Designing a nanobody against a Pedobacter DUF2807 protein

An exposed β-strand poses a particular chemical problem. Its backbone offers hydrogen bonds, but water already satisfies them, so a binder must pair with the strand in register while burying enough nonpolar surface to make the exchange worthwhile. Our site, on a DUF2807 domain-containing protein from Pedobacter sp., combined strands with their neighboring loops. All structures and changes in binding were computed, and none was measured.

Target sequence: MQSLNATGGSDVYTENTLKSDALYLTASGGSDLKLTLAVKDLSLTVSGGSDAELKGSGENMQATASGGSDIDAFDFAVSNAKVSVTGGSDANVNVSKALEASATGGSDISYKGNAVLKQTSSSKSGDIKRVK

Starting nanobody: EVQLVESGGGLVQPGGSLRLSCTTSTSKLKLYAMGWYRQAPGKQRELVASITIGGNTKYADSMKGRFTISRDNARNTVFLEMNNLTTEDTAVYYCNAILQVTPNLYIRYWGQGTQVTVSS

Backbone model:
């Protein structure tokens, strides 16, 4: 199990596919992630104007974005995802089986894939929508 | 977290020389690949020079022969010697450190930058 916390405007990246059973990543303070992954379980938190770009595949993803942070994961195919975005943050995800989604505070979740929405919540200012 | 502090910037006339230093907060500089980048107003940040853990150097083509990167691991410091400067070298210069956390996973740290201005 691998864990990494990026702060202070640092950047985390892969040059080749990172394979792992479980990966826990946090980015804050304008730090950015650009990762190609082959994982079973991914836990991802981005905040404070930090962004994540993910490619590859996984089984389960839990992702949180806040404080004007964005997750771009249309090219990161997972079976199951739990995604929470708030504070003007957005997430783009690719989910094939099940999606639990929460979007508040002017935040949006866009998803593709064949996922069934198991559980969703949104405020009046948040939007959760399927795209092609 | 590794903190990087650049120094040695300033105003210099065309044809002049400067030596930039980057002092790091880590006592383990030998574990890091190091580099210098620069960013002129309105331009993207670009590589100037890099030096591997083993001491191998690379330079952007326009800096070759004029700039020299070196490292002093015992003093946790990286240097950039800049010679024959032109106005096109005016930019903020940033020190950069890269640690391989695990195979295929890297973290890159940046300093706050030091201004170099080449003007007559």
């Amino acid at each position: 199990m691998q864990s990494l916390n990026a702060t202070g405007g640092s950047d985390v990246y892969t040059e080749n596919t990172l394979k792992s059973d479980a990966l826990y990543l946090t980015a804050s303070g304008g730090s950015d992630l650009k990762l190609t992954l082959a994982v079973k379980d991914l836990s991802l938190t981005v905040s404070g104007g930090s962004d994540a770009e993910l490619k590859g595949s996984g089984e389960n993803m839990q992702a949180t974005a806040s404080g004007g942070s964005d997750i771009d994961a249309f090219d990161f195919a997972v079976s199951n995802a739990k995604v929470s975005v708030t504070g003007g943050s957005d997430a783009n995800v690719n989910v094939s089986k099940a999606l639990e989604a929460s979007a508040t505070g002017g935040s949006d979740i866009s998803y593709k894939g064949n996922a069934v929405l198991k559980q969703t919540s949104s405020s009046k200012s948040g939007d959760i929508k399927r795209v092609k | 977290e590794v903190q990087l502090v650049e120094s040695g910037g300033g105003l210099v006339q065309p044809g002049g020389s400067l030596r930039l230093s980057c002092t790091t907060s880590t006592s383990k500089l030998k574990l890091y690949a190091m580099g210098w980048y620069r960013q002129a107003p309105g331009k993207q940040r670009e590589l100037v020079a890099s030096i591997t853990i083993g001491g191998n150097t690379k330079y952007a083509d326009s800096m070759k022969g004029r700039f020299t990167i070196s490292r002093d691991n015992a003093r946790n410091t990286v240097f950039l010697e800049m010679n024959n400067l032109t106005t096109e070298d005016t930019a903020v210069y940033y020190c950069n450190a890269i640690l391989q956390v695990t195979p295929n996973l890297y973290i890159r740290y940046w300093g706050q930058g030091t201004q170099v201005t080449v003007s007559s």

Residues are numbered sequentially along each chain, without an antibody numbering scheme. In the starting model, the binder's CDR3 loop ran alongside a target strand, with Tyr106 and Arg108 making backbone hydrogen bonds to the target's Tyr13 and Asp11. Between them, Ile107 rested on the target's Ser10 and Val12, while Leu105 reached the target's Val12 and Leu18. Framework Trp110 also hydrogen-bonded to that aspartate.

Every mutation was in the binder, and each variant was compared with the parent sequence, meaning the best design up to that point.

1. Changing tyrosine 106 and tyrosine 109 to aspartate made predicted binding far weaker. No reliable complex emerged. Tyr106 had lain against the target's Tyr13 and Glu15, and Tyr109 against its Ser10. Replacing the rings with carboxylates probably sacrificed packing and brought negative charge toward an already acidic strand.

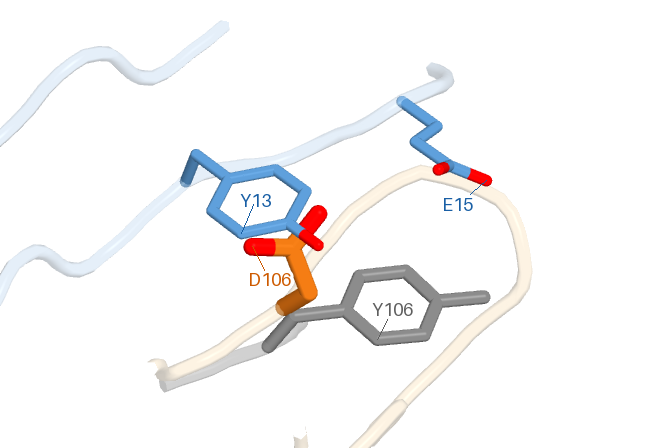
Tyrosine 106 to aspartate, overlaid on the parent pose near Tyr13 and Glu15, with the old side chain gray, the new one orange and target residues blue. These views use one predicted model apiece and draw its polar contacts as dashes; the text goes by what most predictions agree on, which may be fewer bonds.

2. With leucine 105 to valine and isoleucine 107 to serine, predicted binding was weaker. Val105 kept the target's Leu18 and reached its Leu4, but left its Val12, which Ser107 only grazed. Binder Trp110 also lost its hydrogen bond to the target's Asp11. New bonds from Asn104 to the target's backbone at Glu15 and Asn16 apparently could not compensate for the thinner nonpolar cover.

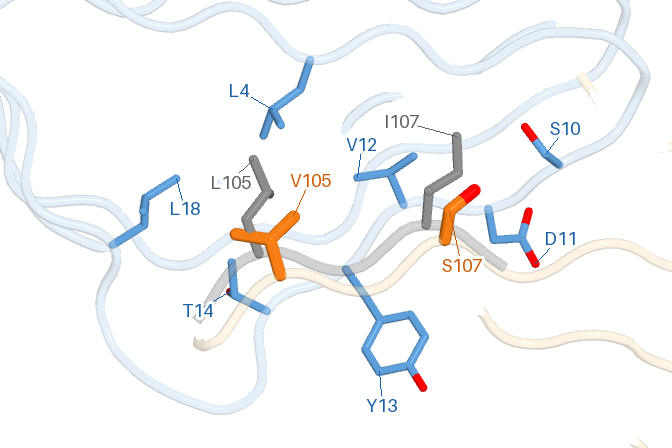
Leucine 105 to valine and isoleucine 107 to serine, with target Leu4, Ser10, Val12 and Leu18.

3. Threonine 102 to lysine, tyrosine 106 to arginine, arginine 108 to glycine and tyrosine 109 to serine were together computed to be strongly unfavorable. The binder had no dependable placement. Both side chains that had rested on the target's Tyr13 were replaced, and glycine's flexibility may have loosened the strand pairing.

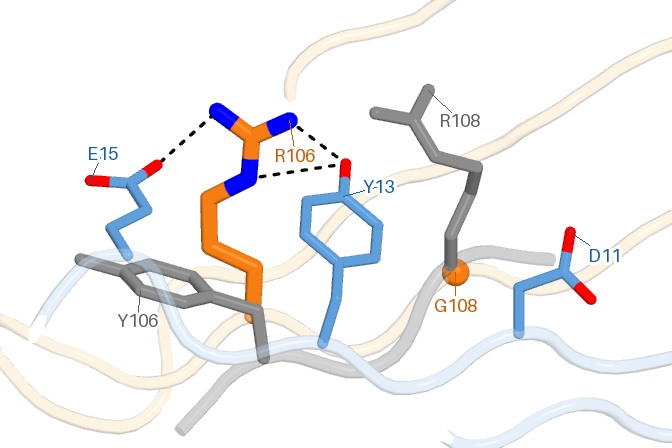
Tyrosine 106 to arginine and arginine 108 to glycine, with target Asp11, Tyr13 and Glu15.

4. Isoleucine 98 to phenylalanine, paired with asparagine 104 to serine, gave much weaker predicted binding. Ile98 had only brushed the target's Tyr13, and Asn104 had leaned on its Asn16. Such modest contacts did not explain why the pose became uncertain.

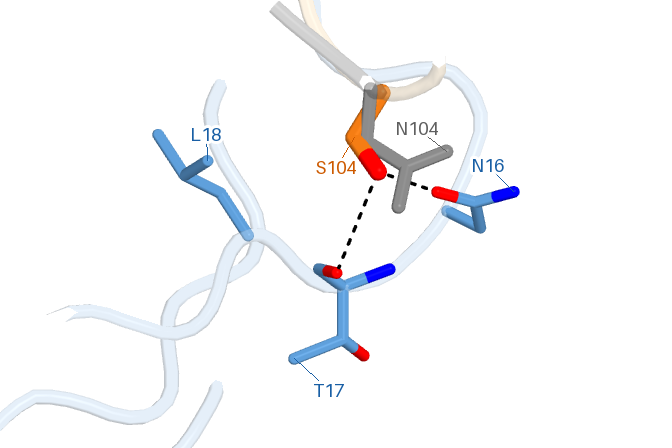
Asparagine 104 to serine, with target Asn16, Thr17 and Leu18.

5. The next variant carried isoleucine 107 to leucine and arginine 108 to serine, and was computed to be highly unfavorable. No convincing pose was found. Leucine preserved the nonpolar character facing the target's Val12, whereas serine gave up both a long side chain against its Tyr13 and a positive charge near its Asp11. That made serine the likelier cause, though it was not tested alone.

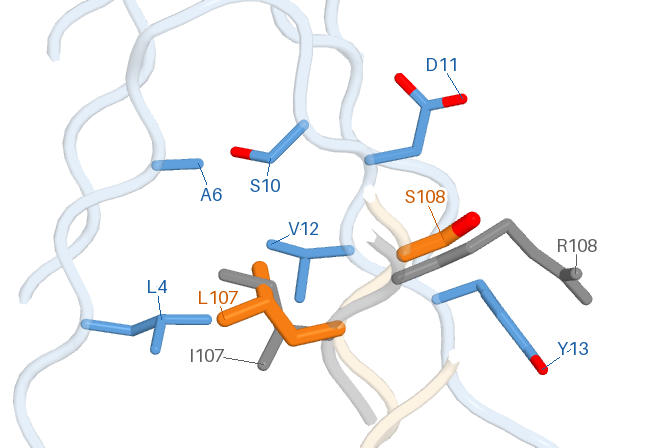
Isoleucine 107 to leucine and arginine 108 to serine, with target Ser10, Asp11, Val12 and Tyr13.

6. After tyrosine 106 to valine and tyrosine 109 to asparagine, predicted binding was again far weaker. The model could not settle on a complex. Valine suits a strand and neither replacement was charged, which suggested that losing ring surface against the target's Tyr13, Glu15 and Ser10 could be costly even without repulsion.

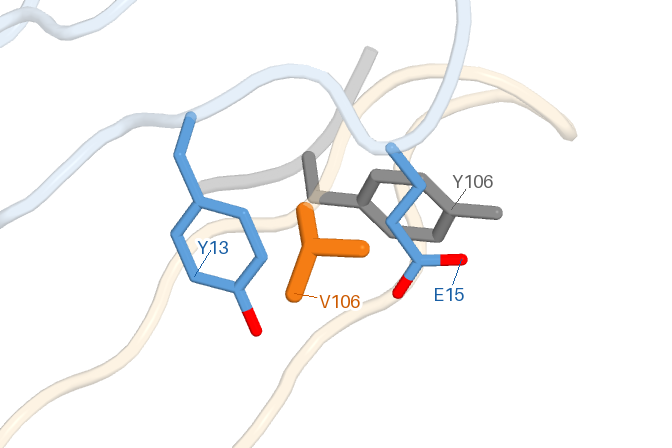
Tyrosine 106 to valine, with target Tyr13 and Glu15.

7. Combining isoleucine 98 to methionine, asparagine 104 to leucine, arginine 108 to histidine and tyrosine 109 to lysine was computed to be very unfavorable. The binding geometry was unresolved. Leucine offered no polar group to the target's Asn16, and histidine lacked arginine's reach beside its Tyr13, but the effects could not be separated.

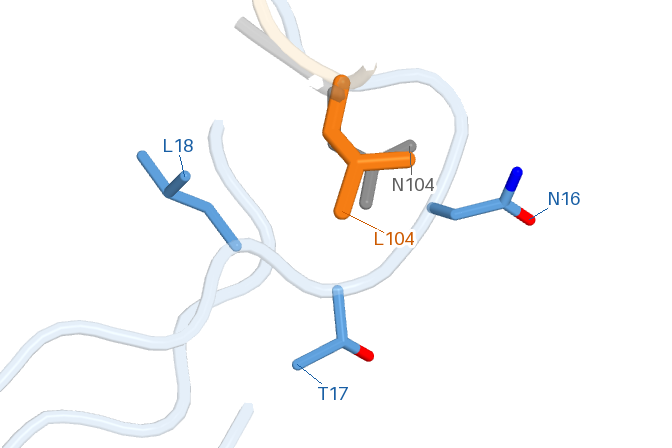
Asparagine 104 to leucine, with target Asn16, Thr17 and Leu18.

8. Threonine 102 to leucine, asparagine 104 to phenylalanine, leucine 105 to isoleucine and arginine 108 to glycine left predicted binding much weaker. Despite added nonpolar bulk near the target's Leu18, no credible pose resulted. Glycine again sat where the binder had paired with the target's Asp11, a plausible liability.

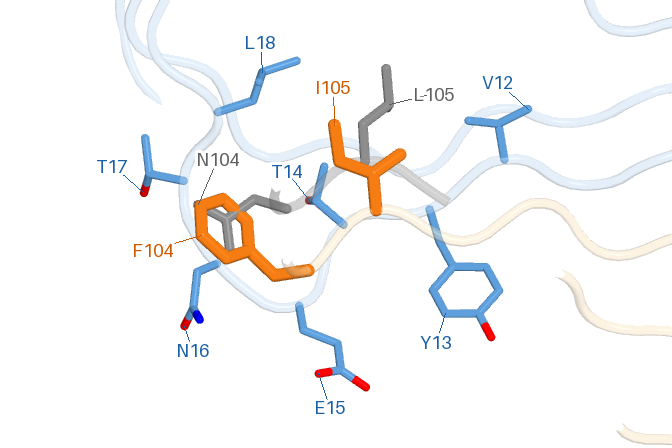
Asparagine 104 to phenylalanine and leucine 105 to isoleucine, with target Val12, Asn16 and Leu18.

9. For asparagine 104 to leucine, leucine 105 to methionine, arginine 108 to valine and tyrosine 109 to isoleucine, the computed effect was strongly unfavorable. The binder could not be placed with confidence. Aliphatic groups now stood where the parent had met the target's polar Asn16, Asp11 and Ser10, so hydrophobicity alone seemed insufficient.

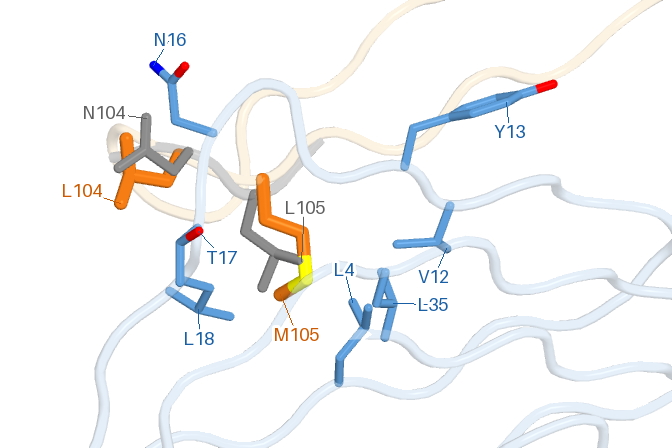
Asparagine 104 to leucine and leucine 105 to methionine, with target Val12, Asn16 and Leu18.

10. We then came to asparagine 104 to glutamine, tyrosine 106 to phenylalanine, arginine 108 to tyrosine and tyrosine 109 to phenylalanine, with far weaker predicted binding. Preserving the rings did not preserve a trustworthy pose. The hydroxyl lost near the target's Glu15, or the charge lost near its Asp11, may have mattered.

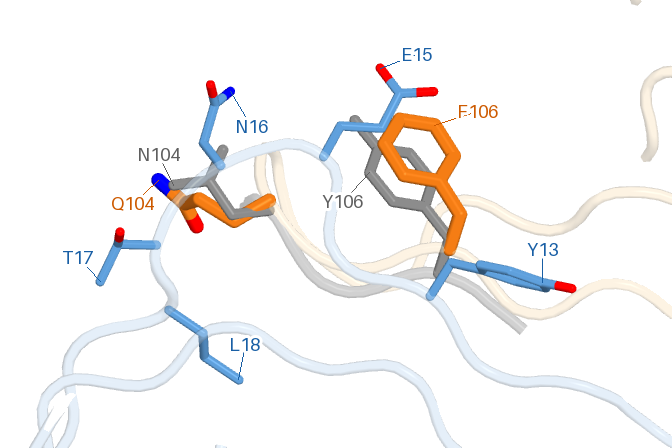
Asparagine 104 to glutamine and tyrosine 106 to phenylalanine, with target Tyr13, Glu15 and Asn16.

11. Asparagine 104 to arginine with tyrosine 106 to isoleucine was computed to be markedly unfavorable. No well-defined complex formed in the model. Isoleucine probably could not reproduce the flat surface lying across the target's Tyr13 and Glu15, and arginine may have fitted poorly beside its Asn16.

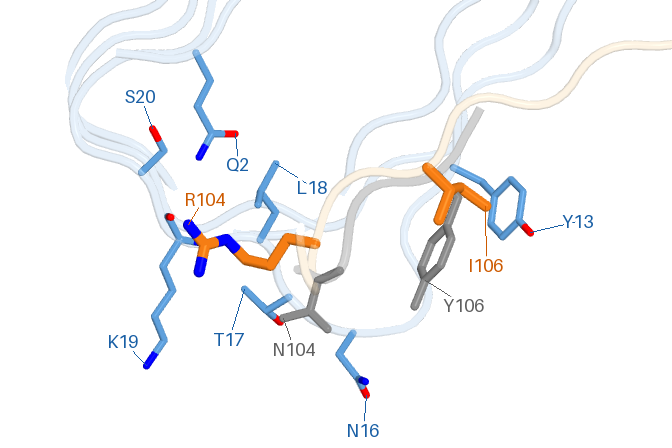
Asparagine 104 to arginine and tyrosine 106 to isoleucine, overlaid on the parent pose near target Tyr13 and Asn16.

12. Isoleucine 98 to phenylalanine, leucine 105 to tryptophan, tyrosine 106 to phenylalanine and isoleucine 107 to proline made predicted binding a great deal weaker. The pose was indeterminate. Proline could have distorted the backbone between the residues pairing with the target strand, while tryptophan may have crowded the target's Val12 and Leu18.

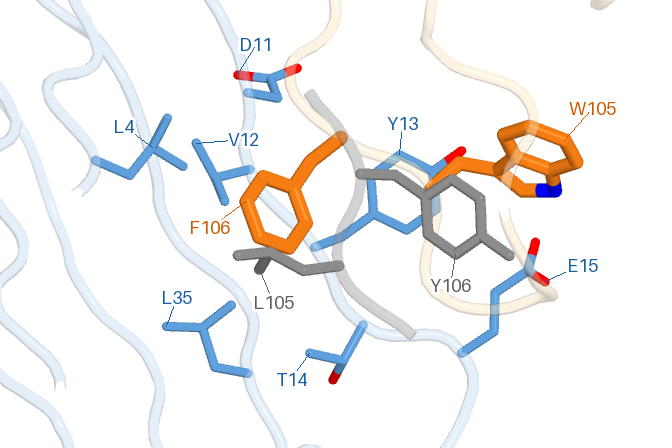
Leucine 105 to tryptophan and tyrosine 106 to phenylalanine, overlaid on the parent pose near target Val12, Tyr13 and Glu15.

13. With proline 103 to methionine, asparagine 104 to tyrosine, isoleucine 107 to leucine and tyrosine 109 to histidine, predicted binding was essentially unchanged. Met103, like proline, only skimmed the target's Leu18, and His109 kept contact with its Ser10. Tyr104 stayed on the target's Asn16 and added a backbone bond to its Glu15. Val101 gained packing on the target's Leu4, and Arg108 formed a salt bridge to its Asp11. Leu107 sat more loosely than isoleucine, perhaps cancelling these gains. The starting design remained the parent sequence.

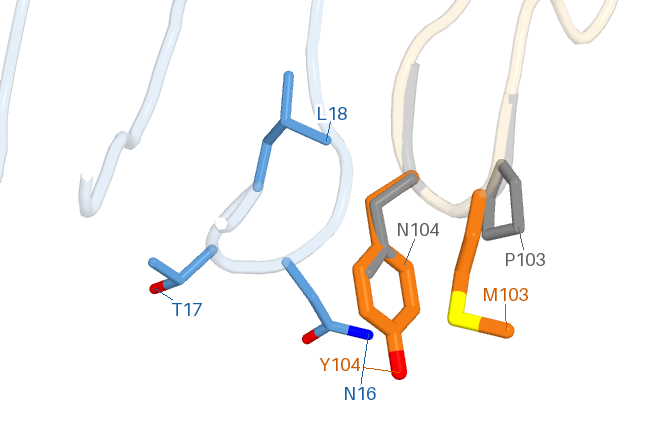
Proline 103 to methionine and asparagine 104 to tyrosine, with target Asn16, Thr17 and Leu18.

14. Threonine 102 to asparagine and leucine 105 to glycine were jointly computed to be very unfavorable. No firm pose remained. Thr102 had made little contact, so the simpler explanation was the loss of leucine's cover over the target's Val12 and Leu18, along with a more flexible loop.

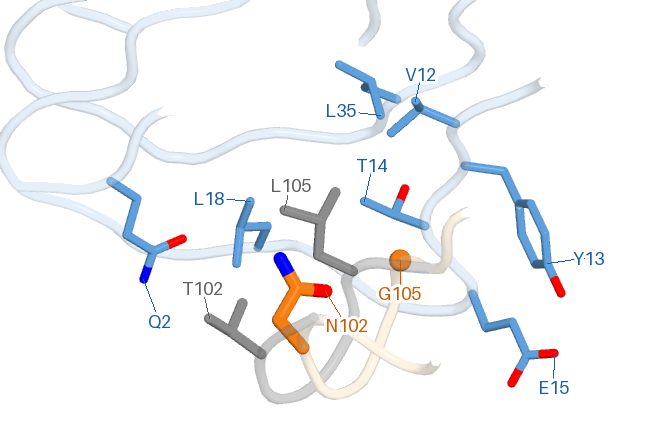
Threonine 102 to asparagine and leucine 105 to glycine, overlaid on the parent pose near target Gln2, Val12 and Leu18.

15. With lysine 30 to arginine and threonine 102 to isoleucine, predicted binding was stronger. Position 30, in CDR1, had no lasting target contact before or after. Where threonine had merely grazed the target's Leu18, Ile102 nestled against both Leu18 and Gln2, and neighboring Val101 settled onto the target's Leu4. Extending the nonpolar patch was the likely benefit, although the mutations were not separated. Both entered the parent sequence.

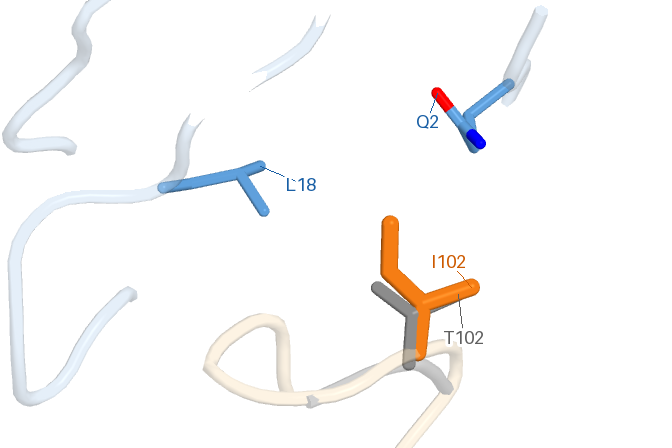
Threonine 102 to isoleucine, with target Gln2 and Leu18.

16. On that parent, lysine 28 to glycine, isoleucine 53 to threonine, glycine 54 to alanine and leucine 99 to phenylalanine were computed to be favorable. These positions, spread across the three CDRs, made no persistent target contact in either form. Binder Asn104 did gain a backbone hydrogen bond to the target's Glu15, suggesting an indirect effect on loop shape that could not be assigned to any one mutation. All four were kept.

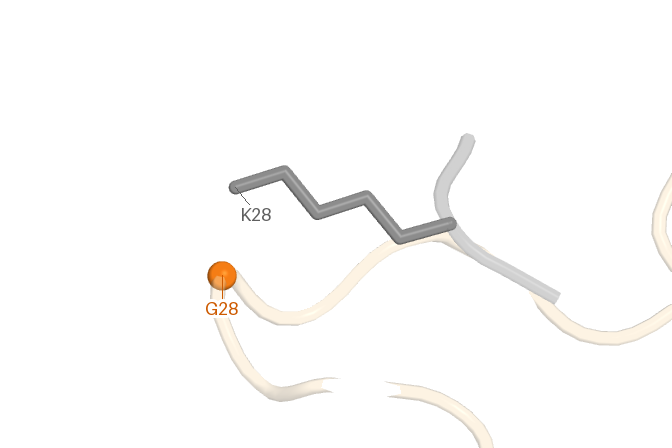
Lysine 28 to glycine, with the old binder overlaid on the new pose and no target residue near enough to draw.

The best design overall was this last variant, carrying the mutations of variants 15 and 16. Its predicted binding was far stronger than that of the start, although its modelled interface was only moderately confident.

Final nanobody: EVQLVESGGGLVQPGGSLRLSCTTSTSGLRLYAMGWYRQAPGKQRELVASITTAGNTKYADSMKGRFTISRDNARNTVFLEMNNLTTEDTAVYYCNAIFQVIPNLYIRYWGQGTQVTVSS

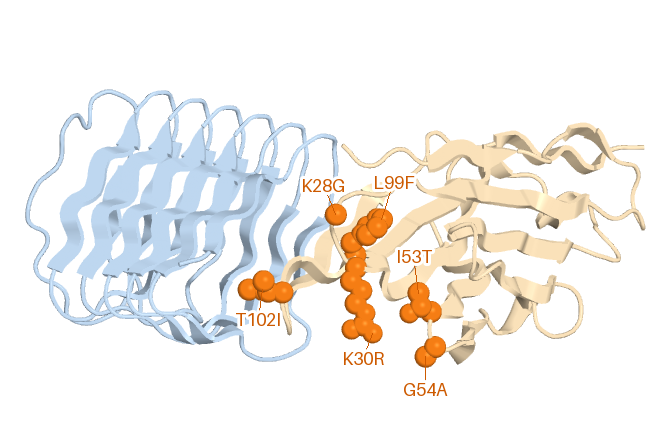
The final complex, with the target pale blue, the binder pale orange and side chains that differ from the start as orange spheres.

What did this target want? The predictions favored a CDR3 that paired with the target's Asp11, Tyr13 and Glu15 through the backbone of positions 108, 106 and 104. They favored branched nonpolar side chains at Val101, Ile102, Leu105 and Ile107, covering the target's Leu4, Ala6, Val12 and Leu18.

They also favored retaining Tyr106, which lay on the target's Tyr13 and finally hydrogen-bonded to its Glu15, and Arg108 beside the target's Asp11, with Trp110 bonding to that aspartate. Every variant replacing Tyr106 or Arg108 lost a reliable pose, though always alongside other mutations. Asn104 suited the target's polar Asn16 and Thr17, and Tyr109 its Ser10, but tyrosine and histidine, respectively, were tolerated there in one combination.

The predictions argued against shrinking the side chains at 105 and 107, putting glycine or proline into the paired stretch, or bringing carboxylates toward the acidic strand. They favored leaving that stretch intact and adding nonpolar contact at its edge.